Designing a minibinder for a plant glutathione transferase

This site on a glutathione transferase from Tetracentron sinense posed a mixed chemical problem. A binder had to cover a largely nonpolar helical surface, satisfy the backbone of an exposed strand and accommodate the charged side chains nearby.

Target sequence: MPVLIHADKPICESLIIVQYIDAVWTNGPTLLPSDPYDRAIALFWAAYIDDKWFPSVIGIARGQLEGKAKEAVIEQISAGLVLLEEAFEKCSKGKGFFSGEKIGYLDIVLGSFLGWISMTEKMIGTKLIDEAKTPCLVGWAERFCADNAVKEVMPEIEKLEEFAKLLQAMYRARPKPKL

Starting binder, 66 residues: MKVVKVRKEGGVYKIILSDGVVIIFKPPFDDDDDSEREFSSASEALRYLKNKIDPPQFFLLLYIFL

Predicted structure:
């Protein structure tokens, strides 16, 4: 659970911290949309990714799902990416990123998980972001990862695989949760 | 904001910035010894931290430093 301390005052919760930073440091890049509707849409999709979509991805990476349950979760992940493909088409407004011409908030939210998505694809032996179902996201992911500010700081897939193995070992030591 | 140092102590990482802002996150595994490291840039600090944290916490660091 991240905490930001500013002037001895704690701010909790990732989305709250983001909004606090956006409000306080107005001289930096404007990563959240200024238009109220565009801002609401970006916040909606960020909440979807964080609360609904990515937990399914981590659920696969933990290695506890098998058979029909695993297949159902994979289908859930893929269906969510199709929704995000449609969101990209609307939000990008013909440009290269969710936020338009430059990397913005929603790009960072989804883009920060690209290493986990790639690792998950390797584990399950199939593409989740692929040319047939999500062609715009394929191009977007390439542009995001190639960005000069991003390319040197994204987690390496091999290190994410090591982290996933530790996570799997931790969850094998616990009673399995019901789905 | 400019990264001054990253301190590992008490089971958490503290990122100390030049303007007195501190960001605290808890790693999923407390495997590392206590330490303190200085970095010349945000990019170097992120490269160090990218293998220490899970995606929800890393997204926030990426947001702050991009």
């Amino acid at each position: 659970m991240p905490v930001l301390i500013h002037a001895d005052k704690p701010i909790c919760e990732s989305l709250i911290i983001v909004q606090y930073i956006d409000a306080v440091w107005t001289n930096g890049p404007t990563l959240l949309p200024s238009d109220p509707y565009d801002r609401a849409i970006a916040l909606f999709w960020a909440a979807y990714i964080d609360d609904k979509w990515f937990p399914s991805v981590i659920g696969i990476a933990r290695g506890q799902l098998e058979g029909k349950a695993k297949e159902a979760v994979i289908e859930q992940i893929s269906a969510g990416l199709v929704l995000l493909e449609e969101a990209f088409e609307k939000c990008s407004k013909g440009k290269g990123f969710f936020s338009g011409e430059k990397i913005g908030y929603l790009d960072i939210v989804l883009g920060s998980f690209l290493g986990w998505i790639s690792m998950t694809e390797k584990m399950i032996g199939t593409k989740l972001i692929d040319e047939a179902k999500t062609p715009c996201l394929v191009g977007w992911a390439e542009r995001f990862c190639a960005d000069n500010a991003v390319k040197e700081v994204m987690p390496e897939i091999e290190k994410l695989e090591e982290f996933a193995k530790l996570l799997q070992a931790m969850y094998r030591a616990r009673p399995k949760p019901k789905l | 904001m400019k990264v001054v140092k990253v301190r590992k102590e008490g089971g958490v990482y503290k990122i100390i910035l030049s303007d007195g802002v501190v960001i605290i996150f808890k790693p999923p595994f407390d495997d590392d010894d206590d330490s303190e490291r200085e970095f010349s840039s945000a990019s170097e600090a992120l490269r160090y931290l990218k293998n220490k944290i899970d995606p929800p916490q890393f997204f926030l660091l990426l947001y702050i430093f991009l």

All structures and binding effects described here were computed, and none was measured in the laboratory.

Initially, the binder's third strand paired with the target backbone at Val3 and Ile5. Its second helix lay against target residues including Ile17, Val18, Ile21 and Ile108, its first helix met the stretch from Val153 to Lys159, and a loop covered Phe163. A script chose the substitutions, applying each set to the current lead.

1. V21T, F59K and L62I together improved predicted binding and gave a new lead. In the binder's second helix, Phe59 had lain against target Ser14, Tyr105, Ile108 and Val109. Lys59 kept Val109 and formed a salt bridge with Asp50, suggesting that this position suited a long aliphatic chain with a charged tip. Binder Ile62 retained target Ile108 but lost Ser112, while Thr21 on the strand retained Leu4 and His6 but lost Trp25. The salt bridge was a plausible source of the gain, though it was not tested alone.

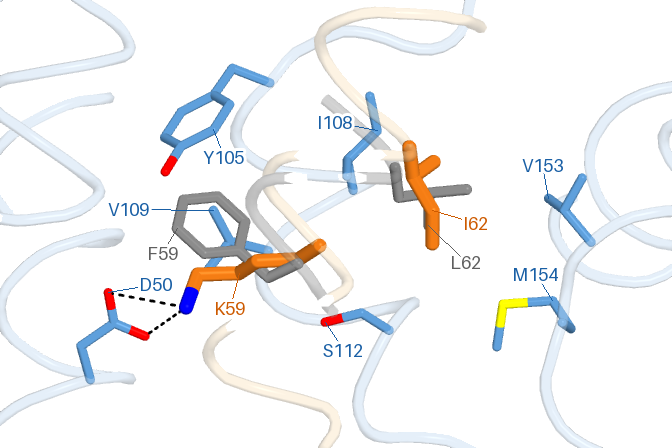
F59K and L62I near target Asp50, Ile108, Val109 and Ser112, with old side chains gray, new ones orange and target residues blue. Here and below, any dashes link polar atoms that lie close in one sampled model; some don't hold up in repeat predictions, and the text doesn't count them.

2. T21F, I24V and P56I were computed to be unfavorable. On the binder strand, Phe21 reached target Tyr20, while the shorter Val24 kept its backbone hydrogen bond but lost Met1. Ile56 traded target Phe113 for Trp116 and Phe163, and binder Pro55 also left Phe113. Removing a proline near the start of the second helix may have disturbed its seating.

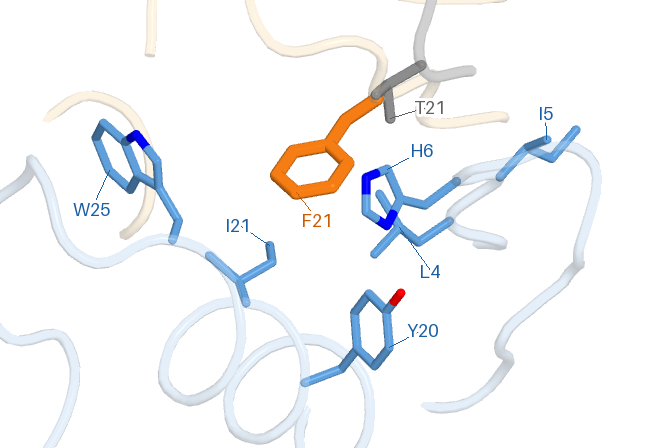
T21F beside target Leu4, His6, Tyr20 and Trp25.

3. D54T and L60V left predicted binding essentially unchanged, and the lead was retained. Binder Thr54, in the loop between the helices, settled against target Phe163, which the aspartate had only grazed. Val60 kept the leucine's contacts with target Pro2 and Ile17 and added Ser14. Binder Lys50, however, lost its salt bridge to Glu156, so gains and losses may have cancelled.

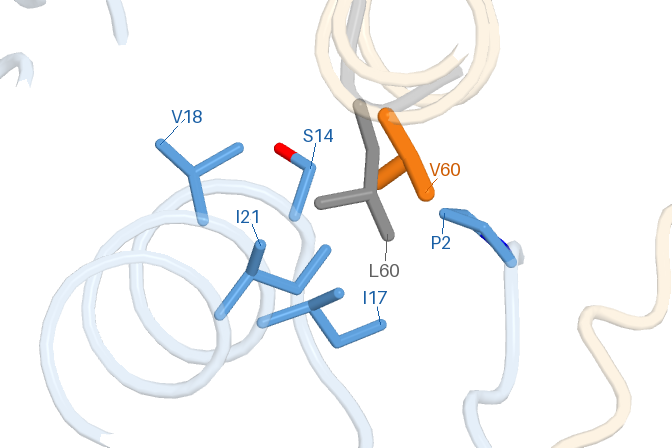
L60V with target Pro2, Ser14 and Ile17.

4. N51I with I62Y was expected to reduce affinity. Binder Tyr62 extended beyond target Ile108 to Ser112, Phe144 and Val153, but Ile51, in the first helix, gave up the asparagine's contact with Lys159 and hardly reached Phe163. The salt bridge from binder Lys50 to target Glu156 also disappeared. Wider packing evidently did not compensate, whether the cost lay in the bulky ring or the weakened polar edge.

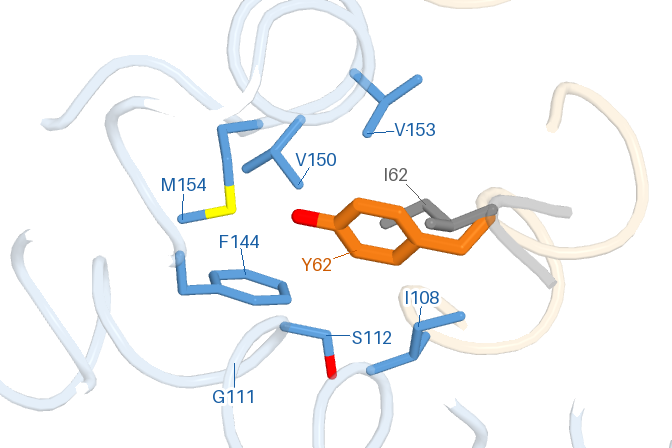
I62Y among target Ile108, Ser112, Phe144 and Val153.

5. I24W, R47Y and K50V were predicted to be damaging. The binder's first helix lost its salt bridges from Arg47 to target Glu152 and from Lys50 to Glu156, and both replacements lay against Phe163 in a shifted pose. The strand pairing slipped too, with binder Trp24 hydrogen bonding to target Ile5 instead of Val3 and displacing Val22 from that role. Either the large indole or the missing charges could have driven the rearrangement.

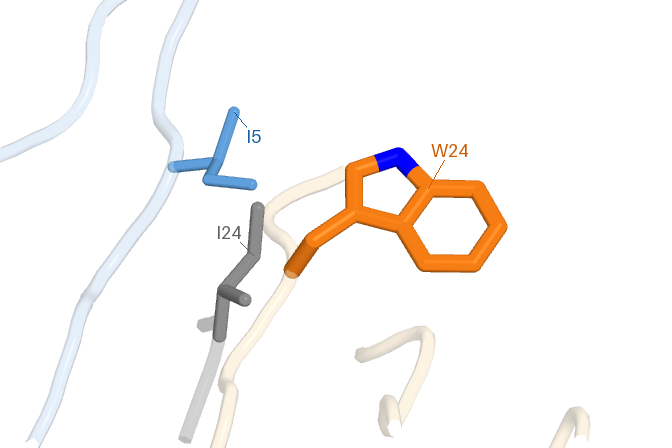
I24W at target Ile5, with the old binder laid onto the new pose.

6. Predicted binding was reduced by T21N, F25Y and F58Q. Binder Asn21 kept target His6 but lost Leu4, perhaps because it lacked threonine's methyl group. Tyr25 met target Pro2 as the phenylalanine had, and Gln58 in the second helix made firmer contact with Pro155. The salt bridges to target Glu152 and Glu156 both vanished, although the binder residues that formed them were unchanged.

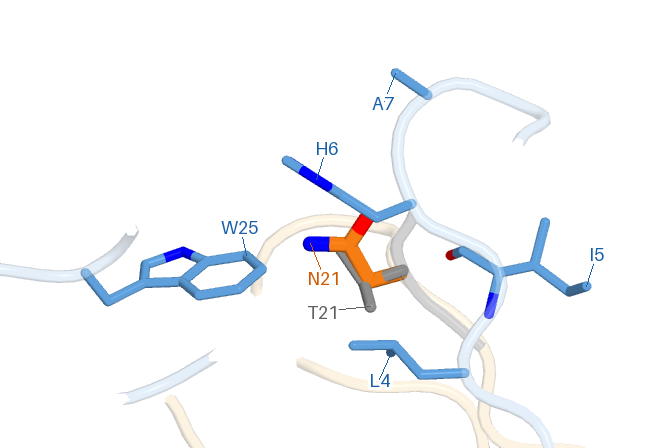
T21N next to target Leu4, His6 and Trp25.

7. I23L, P28M and K50R were computed to be favorable and were carried forward. Binder Lys50 had touched target Val153 and paired with Glu156. Arg50 preserved both interactions, lay along Met154 and Pro155, and hydrogen bonded to the backbone of Glu152 and Met154. A guanidinium group can donate to several oxygens at once, which probably suited this loop. Binder Leu23 and Met28 simply kept their predecessors' partners, target Leu4 and Phe163, making arginine the likeliest contributor.

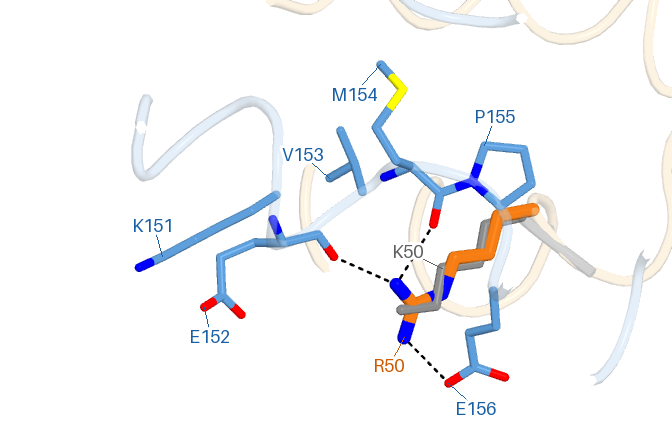
K50R along target Glu152, Val153, Met154, Pro155 and Glu156.

8. F29Y, Q57N and I64V were predicted to be tolerated, with no real gain, and were not kept. In the binder loop, Tyr29 covered target Phe163 and Leu166 just as phenylalanine had. In the second helix, Asn57 kept target Pro2 but lost Met1, and Val64 nearly withdrew from Ile21. Those lost contacts appeared to matter little.

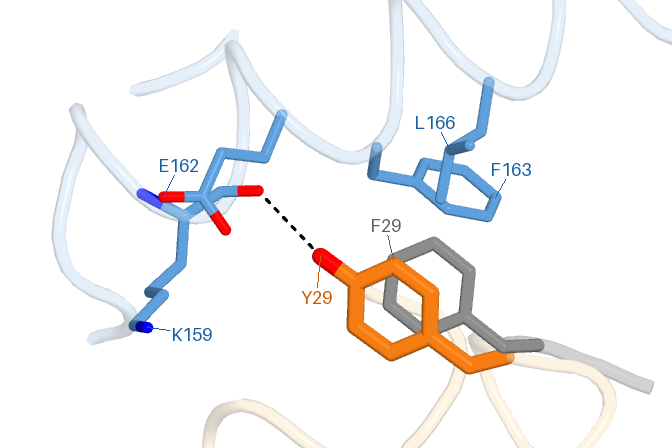
F29Y against target Phe163 and Leu166.

9. K26I, R50Q and Y63F reduced predicted binding. Binder Gln50 still hydrogen bonded to target Glu156, but the neutral amide could not form a salt bridge, and the backbone bonds to Glu152 and Met154 were gone. Binder Phe63 kept the tyrosine's partners and added target Ile21, while loop position 26 remained at the fringe of Met1. Losing the arginine seemed the most probable cause, even though binder Arg47 took up a salt bridge with Glu156.

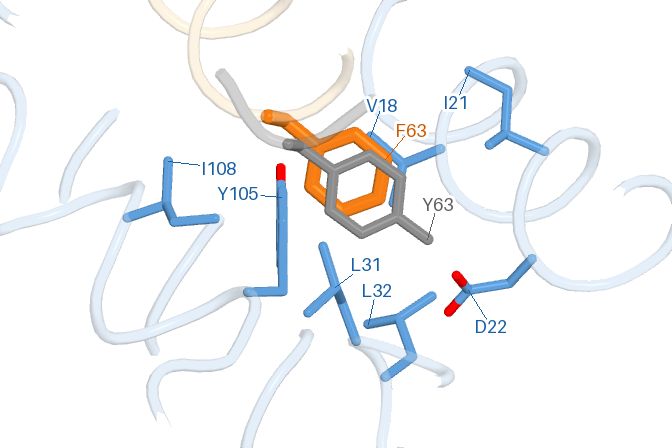
Y63F with target Val18, Ile21, Leu31, Tyr105 and Ile108.

10. Y63V and F65N were expected to enhance affinity, and this variant became the current lead. Binder Val63 lost target Tyr105 but kept Val18, Leu31 and Ile108 and added Ile21, so a small branched side chain could serve this hydrophobic patch. Phe65, late in the same helix, had made no consistent target contact. Asn65 lay against target Ala149 and Val153 and hydrogen bonded to the Ala149 backbone and to Glu152. An idle ring had become a polar anchor, although the two substitutions' contributions could not be separated.

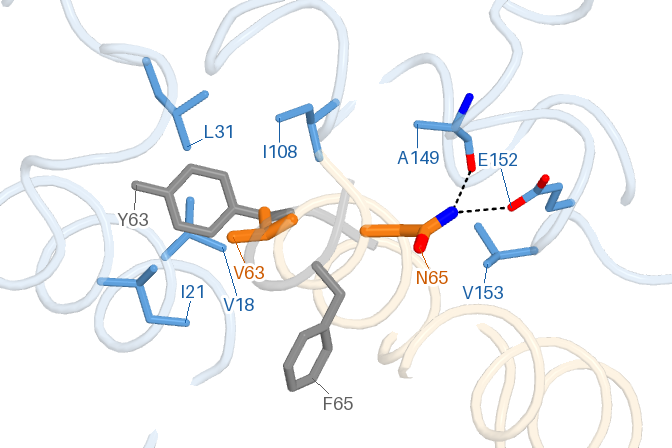
Y63V and F65N with target Val18, Ile21, Leu31, Ile108, Ala149 and Glu152.

11. F25Q, S43E and L60Y were computed to be strongly unfavorable. In the binder's first helix, Ser43 had hydrogen bonded to target Glu152, whereas Glu43 placed a like charge beside it. Binder Arg50 also lost its bond to that residue's backbone. Tyr60 added target Val18 and hydrogen bonds to Ser14, and position 25 stayed peripheral. Charge repulsion was a reasonable explanation, but crowding by the tyrosine could not be excluded.

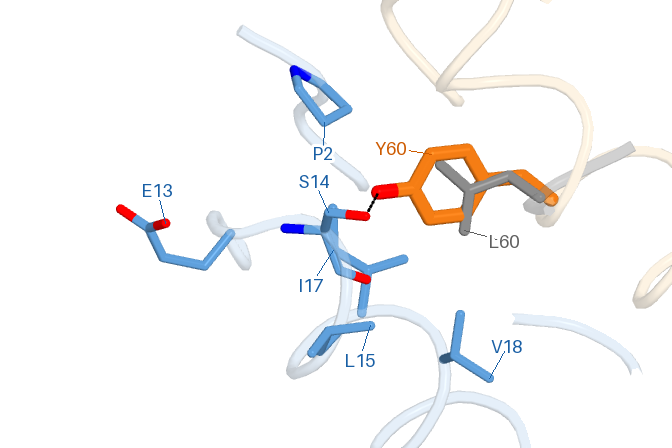
L60Y beside target Pro2, Ser14, Ile17 and Val18.

12. R47Y with I62H was predicted to be severely damaging. No reliable binding pose emerged, so the new contacts could not be read. In the current lead, binder Arg47 formed a salt bridge with target Glu152, and Ile62 had come to sit among Ile108, Ser112, Phe144 and Val153. Removing that charge while putting a polar imidazole into a mostly nonpolar pocket may have undermined both helices.

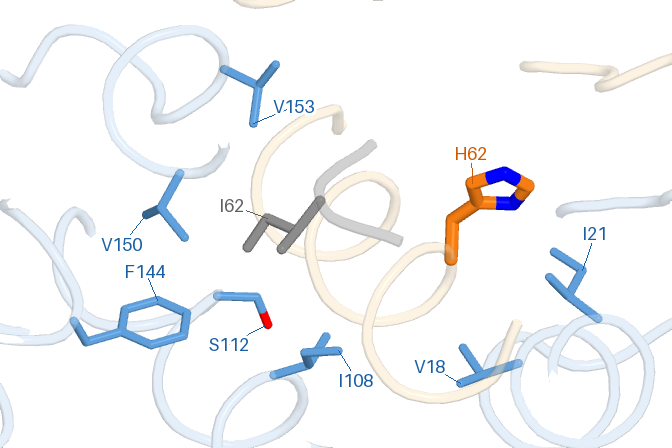
I62H near target Ile108, Ser112, Phe144 and Val153, with the variant laid onto the earlier design's pose.

13. Predicted binding fell with L23N and K26Q. Binder Asn23 still touched target Leu4, Gln26 still touched Met1, and only small changes appeared elsewhere. The contacts did not explain the result, though an amide is generally a poorer partner for leucine than another aliphatic group.

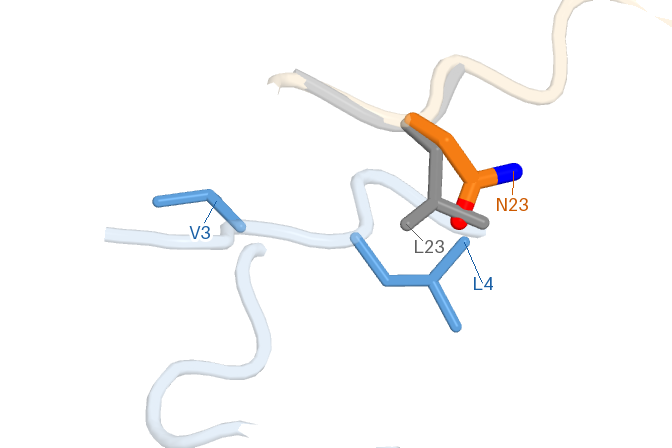
L23N alongside target Val3 and Leu4.

14. V22I, M28D and L60I were expected to reduce affinity. Binder Ile22 preserved the backbone bond to target Ile5, and Ile60 added Ser14 to the leucine's contacts, as valine had earlier. Asp28 remained against target Phe163 but offered the ring a carboxylate in place of methionine's nonpolar chain. That mismatch may have been costly, as may binder Arg50 exchanging its backbone partner Met154 for Lys151.

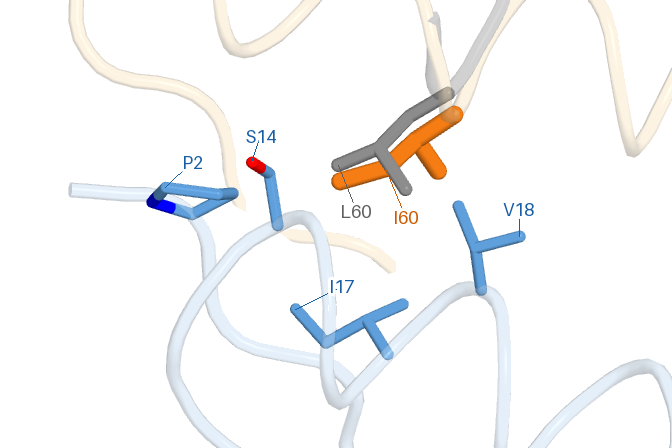
L60I with target Pro2, Ser14 and Ile17.

15. R47K and F58T were predicted to be advantageous and were adopted. Binder Lys47 lost the arginine's salt bridge and scarcely reached target Glu152, showing that this pairing was dispensable in the model. Thr58 left the phenylalanine's partners, target Pro155 and Leu160, for Ser112, while binder Phe29 gained Leu167 and Met170. The smaller residue may have let the binder settle differently, but the contacts gave no clear account of the improvement.

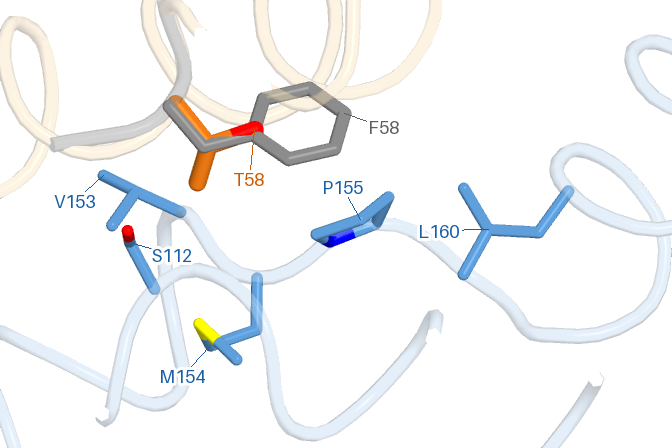
F58T near target Ser112, Pro155 and Leu160.

The design from trial 15 was the best overall, with a confidently modelled interface and greatly improved predicted binding over the start. It carried V21T, I23L, P28M, R47K, K50R, F58T, F59K, L62I, Y63V and F65N.

Final binder: MKVVKVRKEGGVYKIILSDGTVLIFKPMFDDDDDSEREFSSASEALKYLRNKIDPPQTKLLIVINL

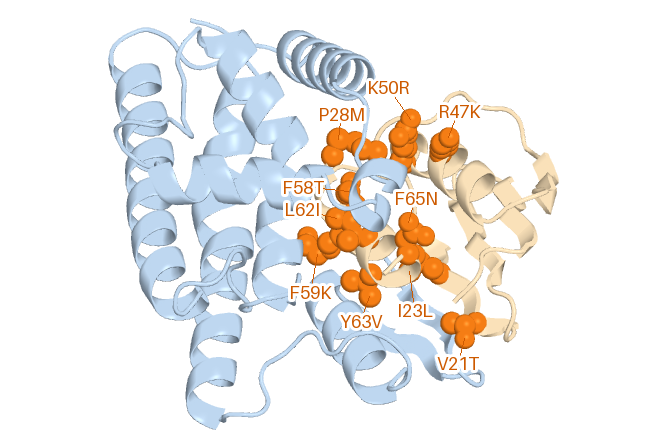
The final complex, with the target pale blue, the binder pale orange and side chains that differ from the start as orange spheres.

Because substitutions always came in groups, the preferences at individual positions remained inferences. The predictions favored a hydrophobic center with compact aliphatic residues at binder positions 60, 62 and 63, facing target Ile17, Val18, Ile21 and Ile108. They favored preserving the strand pairing through binder Val22 and Ile24, with Thr21 and Leu23 against target Leu4, and covering target Phe163 with a nonpolar residue at 28 and an aromatic ring at 29. Among the polar groups, they favored binder Lys59 for target Asp50, Arg50 for Glu156 and its loop, Asn65 and Ser43 for Glu152, and a small threonine at 58 beside Ser112.

The combinations to avoid, by these predictions, were those that put an acid next to target Glu152 or Phe163, removed the positive charge at binder position 50, replaced the strand residues at 21, 23 or 24 with bulky rings or amides, or introduced aromatic rings at 47, 60 or 62.